# A minibinder against tasselseed-2

The target is sex determination protein tasselseed-2, from Streptomyces.

Target sequence: MLATGPAWEQPPDVRRLMIEVNALGTVNGTVAAIGAMRETGGHIVNVVSLAGLTAVPGEAVYAASKHAALGFSLSTLADLRLAGIKGIDISCVCPDGIWTPMLHDKLDDPASALSFSGKLLRPEEVVAAVRGVLDRPRPVTAVPRRRGLQVRLADALPSLGLRALPLAVARGRRVQRRMLARRRAG

Starting binder sequence: MSLFRRNPSPDDDDDGSRFFVPPDGASAEGFVALTIDGDTLVFLSPERAFEYLLRYLENPDEAEEFLLD

This is the structural model for those sequences.
């Protein structure tokens, strides 16, 4: 679930629902999946977001919910390993903006600008990333990898990262305006 | 195997999340669980998980119909 805009302008029930769906939903779903895999083993793939790795202007509660999902997933993986449970694996896939009907609806929303500041992913690229982690497990996979490196570096140095965000937002706004112009011409 | 049995959350029946488990007696060497938008689905094969994820990302409403087939 994604709602955009400053958190202080969002209804309290919308903020609550984002946390319940994205974070608590991941918690409960992962716990239930571990129970179901107790005898067979398996691999849990949590599709998170780059918003689980970095600050996202216009999406503060969403980013909080995705950080919670990521932190839970990695802590639970660590607990499985410490308990000696080797037959169950957990991977988080953290995609950038995916060119889907959901993101199409955000094309005219300035609060979504950061999602347009990088490469817009095709659904097939996200599926390929999931296939890749099933073949060679990794705890965290950003899609694309280069974007993941950029956002992790910014997160490690938040004062500098926050100063760079206006440039990334401006790039995303330019992409949004260009794509809106093409939709009207097409 | 077009239907997956839904199980309640271990902690709360009304948490707003969904979870699907293969029918009793299903034979699998290892399950793939996929969580997207707060819902977790368990698949008997990676290929079913890939097909679902692709359909979900293209059109979430149509992905529900894939699960029923």
């Amino acid at each position: 679930m994604l709602a955009t805009g400053p958190a202080w302008e969002q209804p309290p029930d919308v903020r609550r629902l984002m946390i319940e769906v994205n974070a608590l939903g991941t918690v409960n779903g992962t716990v239930a999946a571990i129970g179901a895999m107790r005898e067979t083993g398996g691999h849990i793939v949590n599709v998170v977001s780059l918003a689980g790795l970095t600050a996202v202007p216009g999406e503060a509660v969403y980013a909080a919910s995705k950080h919670a999902a990521l932190g839970f997933s990695l802590s639970t993986l660590a607990d499985l390993r410490l308990a000696g449970i080797k037959g169950i694996d957990i991977s988080c896939v953290c995609p950038d903006g995916i060119w889907t009907p959901m993101l199409h609806d955000k094309l005219d929303d300035p609060a979504s600008a950061l999602s347009f500041s990088g490469k817009l992913l095709r659904p097939e690229e996200v599926v390929a990333a999931v296939r890749g982690v099933l073949d060679r497990p990794r705890p965290v996979t950003a899609v694309p990898r280069r974007r993941g490196l950029q956002v992790r570096l910014a997160d490690a140095l938040p004062s500098l990262g926050l100063r760079a965000l206006p440039l990334a937002v401006a790039r995303g706004r330019r992409v949004q305006r260009r794509m809106l112009a093409r939709r009207r011409a097409g | 195997m077009s239907l997956f049995r839904r199980n309640p959350s271990p902690d709360d029946d009304d948490d707003g999340s969904r979870f699907f488990v293969p029918p009793d007696g299903a034979s699998a060497e290892g399950f793939v669980a996929l969580t997207i938008d707060g819902d977790t689905l368990v698949f008997l094969s990676p290929e079913r998980a890939f097909e679902y994820l692709l359909r979900y990302l293209e059109n979430p409403d149509e992905a529900e119909e894939f699960l029923l087939d």

Every structure here is modelled, and every effect on binding is predicted rather than measured.

## The flanking contacts

The first round makes the binder replacements F19Y/E58F, which the model says weaken the interface. Strand residue F19 lies against target A32 and A33, whereas tyrosine meets A32 and A36. Helix residue E58 rests on target P123, near the like charge of E124. Phenylalanine removes that charge but gives up P123 and only grazes P101. Either replacement could be responsible, and the starting sequence remains the working design.

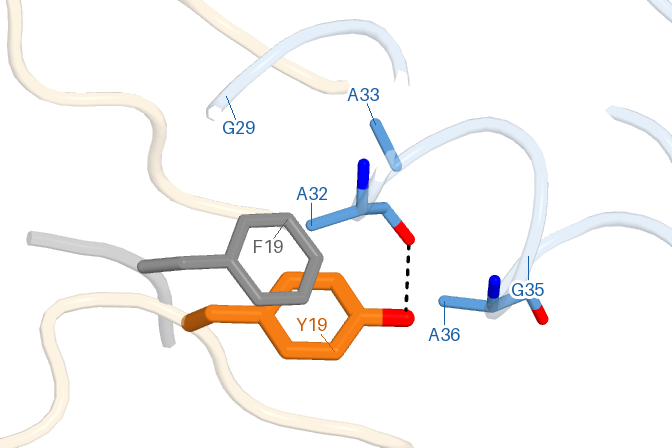
Binder F19Y beside target A32, A33 and A36, with the old side chain gray, the new one orange and target residues blue. Here and below, any dashes link polar atoms that lie close in one sampled model; the text follows the consensus of the predictions, so the two can differ.

## The pairing strand and its neighbours

The predicted consequence of I36L/T40D is greatly weakened binding. Position 36, on the binder strand that pairs with the target's, touches target V47 as either residue. On the next strand, binder T40 lies against target G29, a contact aspartate does not hold. The pose shifts, and binder F31 loses its backbone hydrogen bond to target H43. A charge facing a nonpolar surface is a plausible cause, and neither replacement is kept.

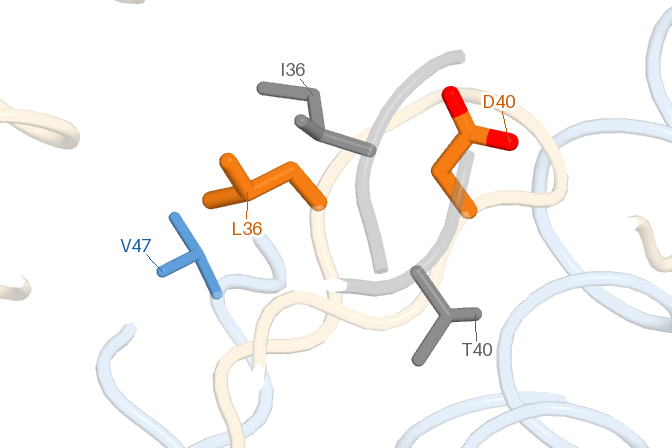
I36L/T40D with target V47, the old binder laid onto the new pose.

What V32I produces in the model is essentially unaltered binding. Valine and isoleucine both touch target L134 from the pairing strand. Both are branched at the beta carbon and suit a strand, and the extra carbon brings no evident benefit. The working design keeps valine.

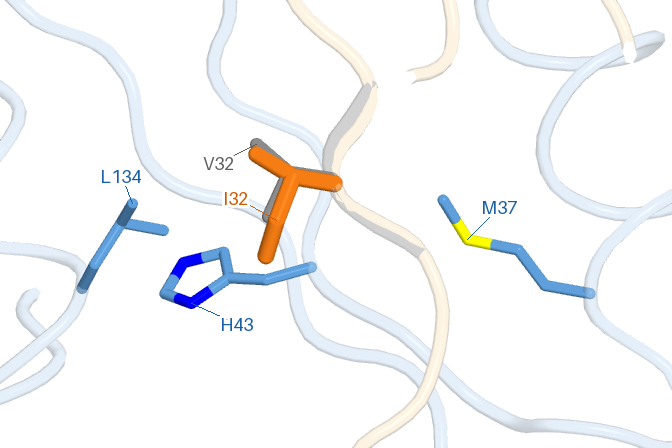
V32I among target M37, H43 and L134.

The model says G30R/L34I strengthens the interface. Binder G30, in a loop, only brushes target T40, G41 and G42, while arginine donates a hydrogen bond to the backbone of target L134. Isoleucine at 34 retains leucine's contact with target V45 and may favor the strand shape. Elsewhere, binder V42 meets target A33, and binder E47 forms a salt bridge with target R131. The credit cannot be divided, and both replacements enter the working design.

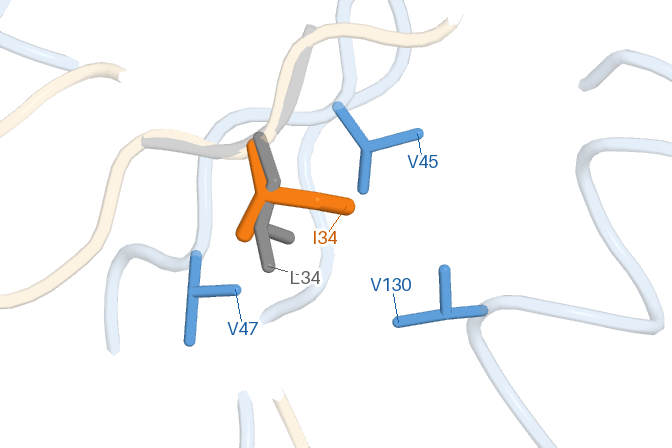
L34I beside target V45, V47 and V130.

## The loops

The computed consequence of S17G is strengthened binding. Serine in this binder loop skims target V21 and G25, and glycine skims these and E20. Such faint contacts do not explain the gain, though glycine may let the loop adopt a shape that serine disfavors. S17G joins G30R/L34I in the working design.

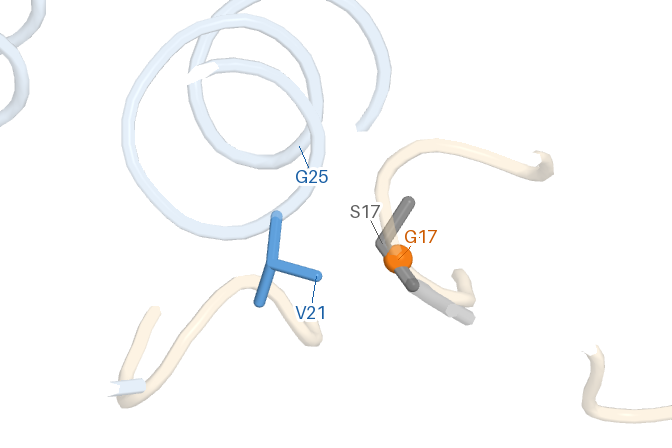
S17G near target V21 and G25.

What F31P/I36L produces is binding predicted to be about the same. Proline keeps F31's contact with target M37 and the backbone hydrogen bond to H43, but loses target T40. Leucine at 36 still meets target V47. Binder R30 trades its hydrogen bond to target L134 for bonds to the backbone of G42 and G87. The aromatic ring at 31 appears dispensable in this setting, but neither replacement is adopted.

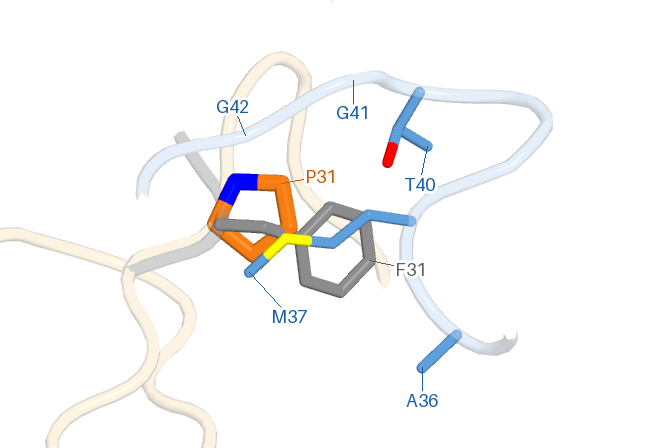
F31P beside target A36, M37 and T40.

## The face over the target's G29 helix

The model says S9P/T40D weakens the interface severely. Binder position 9 has no lasting hold on the target as serine or proline. Aspartate at 40 stays against target G29 this time, and binder T35 also reaches G29, while binder I34 loses target V45. Suspicion again falls on the aspartate, since glycine offers nothing to repay stripping water from a carboxylate. The pair is discarded.

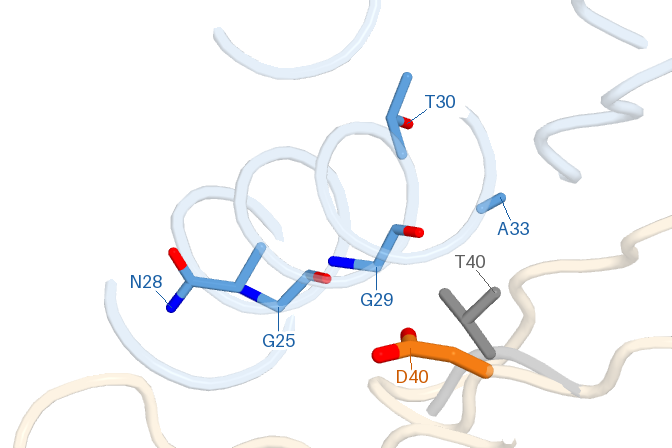
Binder T40D facing target G25, N28, G29, T30 and A33.

## The binder helix and the loops

The predicted consequence of D14S/F50W is preserved binding. Loop residue D14 makes no consistent contact, whereas serine touches target E20. In the binder helix, F50 lies against target V127, V130, R131 and L134. The larger tryptophan holds only V127 and R131, and binder E47 loses its salt bridge to R131. Gains and losses may cancel, or each may be small. The working design is unchanged.

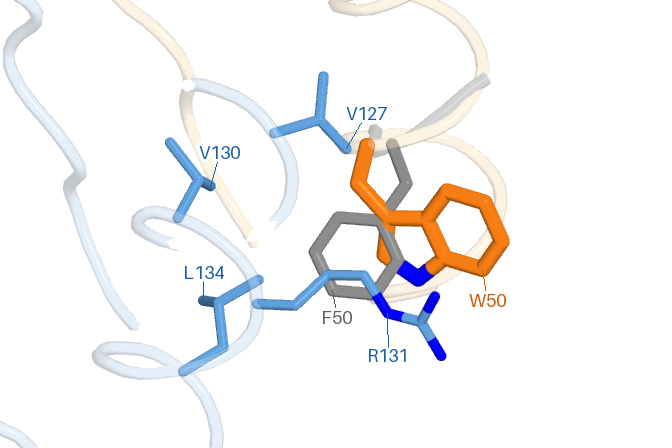
F50W against target V127, V130, R131 and L134.

What D14T/R30L produces in the model is much the same binding. Threonine at 14 only grazes target E20. Leucine at 30 gives up arginine's hydrogen bond and contact with target L134 and merely brushes G42, while binder F19 gains target N28 and G29. The arginine's hydrogen bond therefore seems not to be essential, although the working design retains D14 and R30.

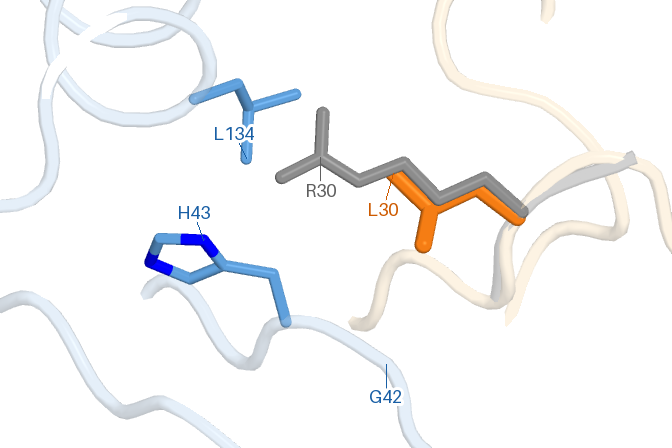
R30L near target G42, H43 and L134.

## Side chains along the paired strands

The model says T35S/T40D greatly weakens the interface. Serine preserves binder T35's backbone hydrogen bonds to target V45 and V47 and still touches N46, but loses the hydrogen bond to N46 and the contact with T26. Aspartate at 40 again faces target G29, and binder I34 loses V45. T40D is never tested alone, but large predicted losses with three different partners implicate it and leave the cost of T35S unknown. Neither is kept.

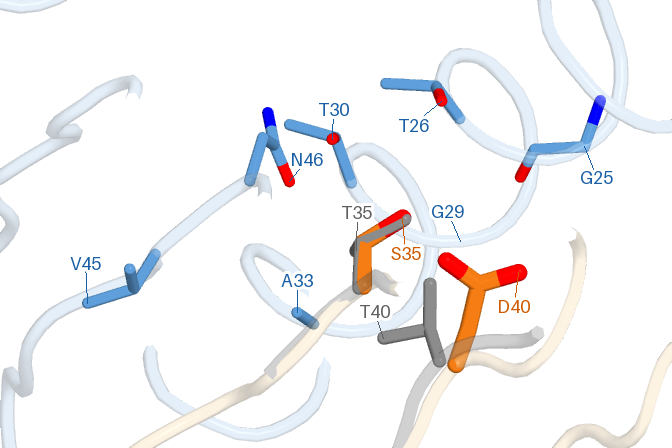
Binder T35S/T40D with target T26, G29, V45 and N46.

The computed consequence of binder A33M is sharply weakened binding. Like alanine, methionine touches target I44 and makes backbone hydrogen bonds to H43 and V45. It also reaches target A33, while neighbouring binder I34 loses V45. The long side chain probably crowds the space between the target's helix and strand, so an added contact need not mean a better fit. Alanine stays.

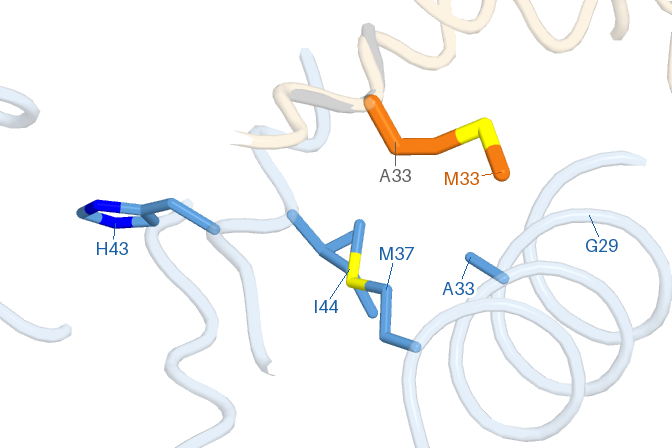
Binder A33M among target G29, A33, M37, H43 and I44.

What V32A produces is far weaker predicted binding. Alanine no longer reaches target L134 and only brushes M37 and H43. Binder R30 also loses its hydrogen bond to L134, and a backbone hydrogen bond from binder F31 to target G41 does not compensate. Since isoleucine is tolerated, this position seems to need a branched, nonpolar side chain of at least valine's size. Valine stays.

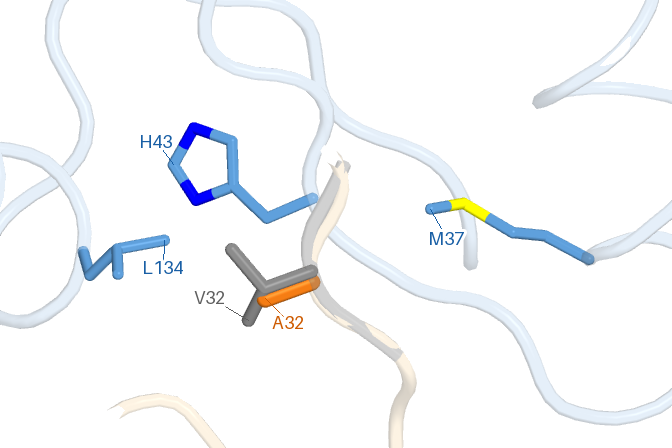
V32A among target M37, H43 and L134.

The model says I34S/F50N weakens the interface drastically. Serine trades isoleucine's packing against target V45 for faint contact with V45 and V47. Asparagine keeps target V127 and R131 but loses V130 and L134, and binder E47 loses its salt bridge. Tryptophan at 50 loses these same contacts without a net penalty, so the likelier cause is the loss of nonpolar bulk at one or both positions. The pair is discarded.

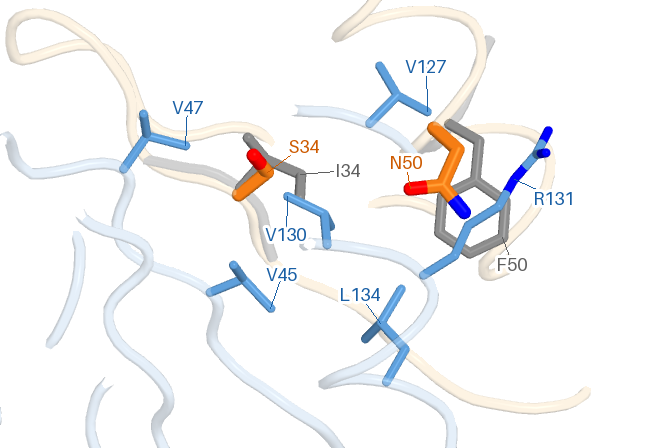
I34S/F50N with target V45, V47, V127, V130, R131 and L134.

## The acidic loop

The predicted consequence of D15P is preserved binding. Binder D15 skims target N28, whereas proline rests against E20. Binder I34 loses target V45 here too, so that loss alone is unlikely to explain the earlier large declines. The working design keeps aspartate.

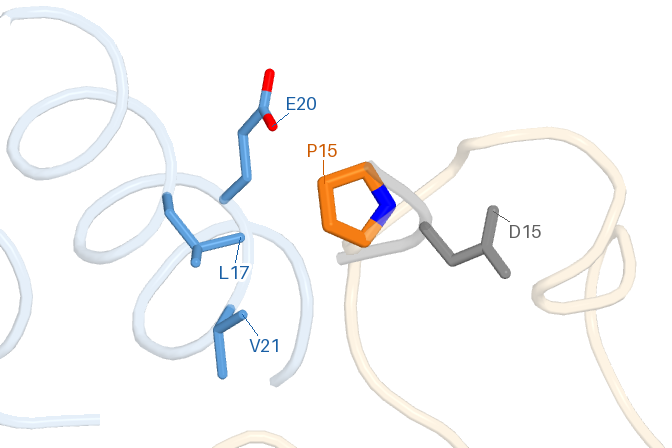
D15P near target L17, E20 and V21.

What G16D/I36L produces in the model is weaker binding. Binder G16 passes lightly over target E20, L24, G25 and N28, while aspartate lies against E20, bringing like charges together. Leucine at 36 again keeps target V47. Because I36L is tolerated alongside F31P, G16D is the likelier cause, through repulsion or lost loop flexibility. Neither is adopted.

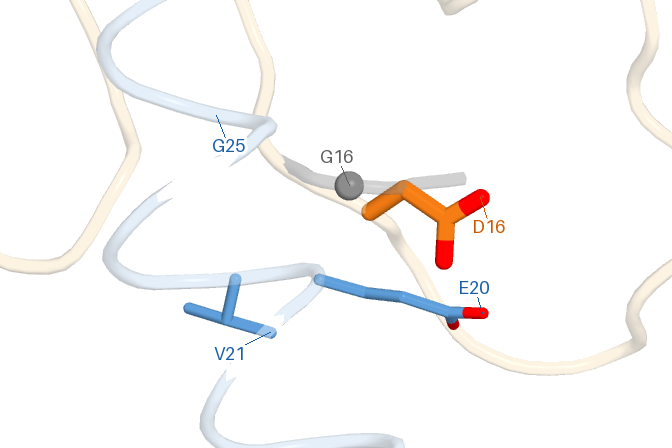
G16D beside target E20, V21 and G25.

## What the target asks of a binder

The best design overall carries S17G/G30R/L34I. It is predicted to bind better than the starting sequence, with a confidently modelled interface.

Final binder sequence: MSLFRRNPSPDDDDDGGRFFVPPDGASAERFVAITIDGDTLVFLSPERAFEYLLRYLENPDEAEEFLLD

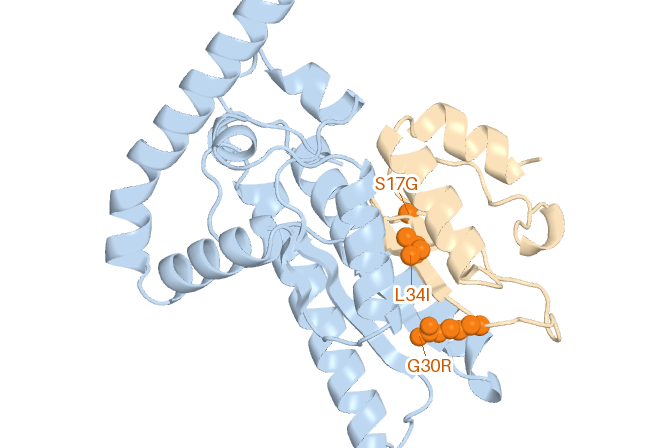
The final complex, with the target pale blue, the binder pale orange and side chains that differ from the start as orange spheres.

The predictions favor a binder strand, residues 31 to 36, whose backbone pairs with target H43, V45 and V47 and whose side chains fit closely. Position 32 needs valine or isoleucine against target L134, and position 33 favors small alanine over methionine. Nonpolar residues at 34 and 36 cover target V45 and V47, while threonine at 35 supplies a hydrogen bond to target N46.

On one side, binder F19, V21, T40 and V42 cover the target helix from G29 to A36, where a small, uncharged residue at 40 appears to suit G29. On the other, binder F50, L53, L54 and L57 lay nonpolar side chains over the target helix from P123 to L134, with an aromatic ring favored at 50 and binder E47 pairing with target R131.

The loops are more permissive in the model, accepting changes at 14, 15, 30 and 31, and glycine is favored over serine at 17. The predictions argue against enlarging binder position 33 or shrinking 32. Less directly, they argue against small polar residues at 34 and 50 together, and against aspartate facing target G29 or E20.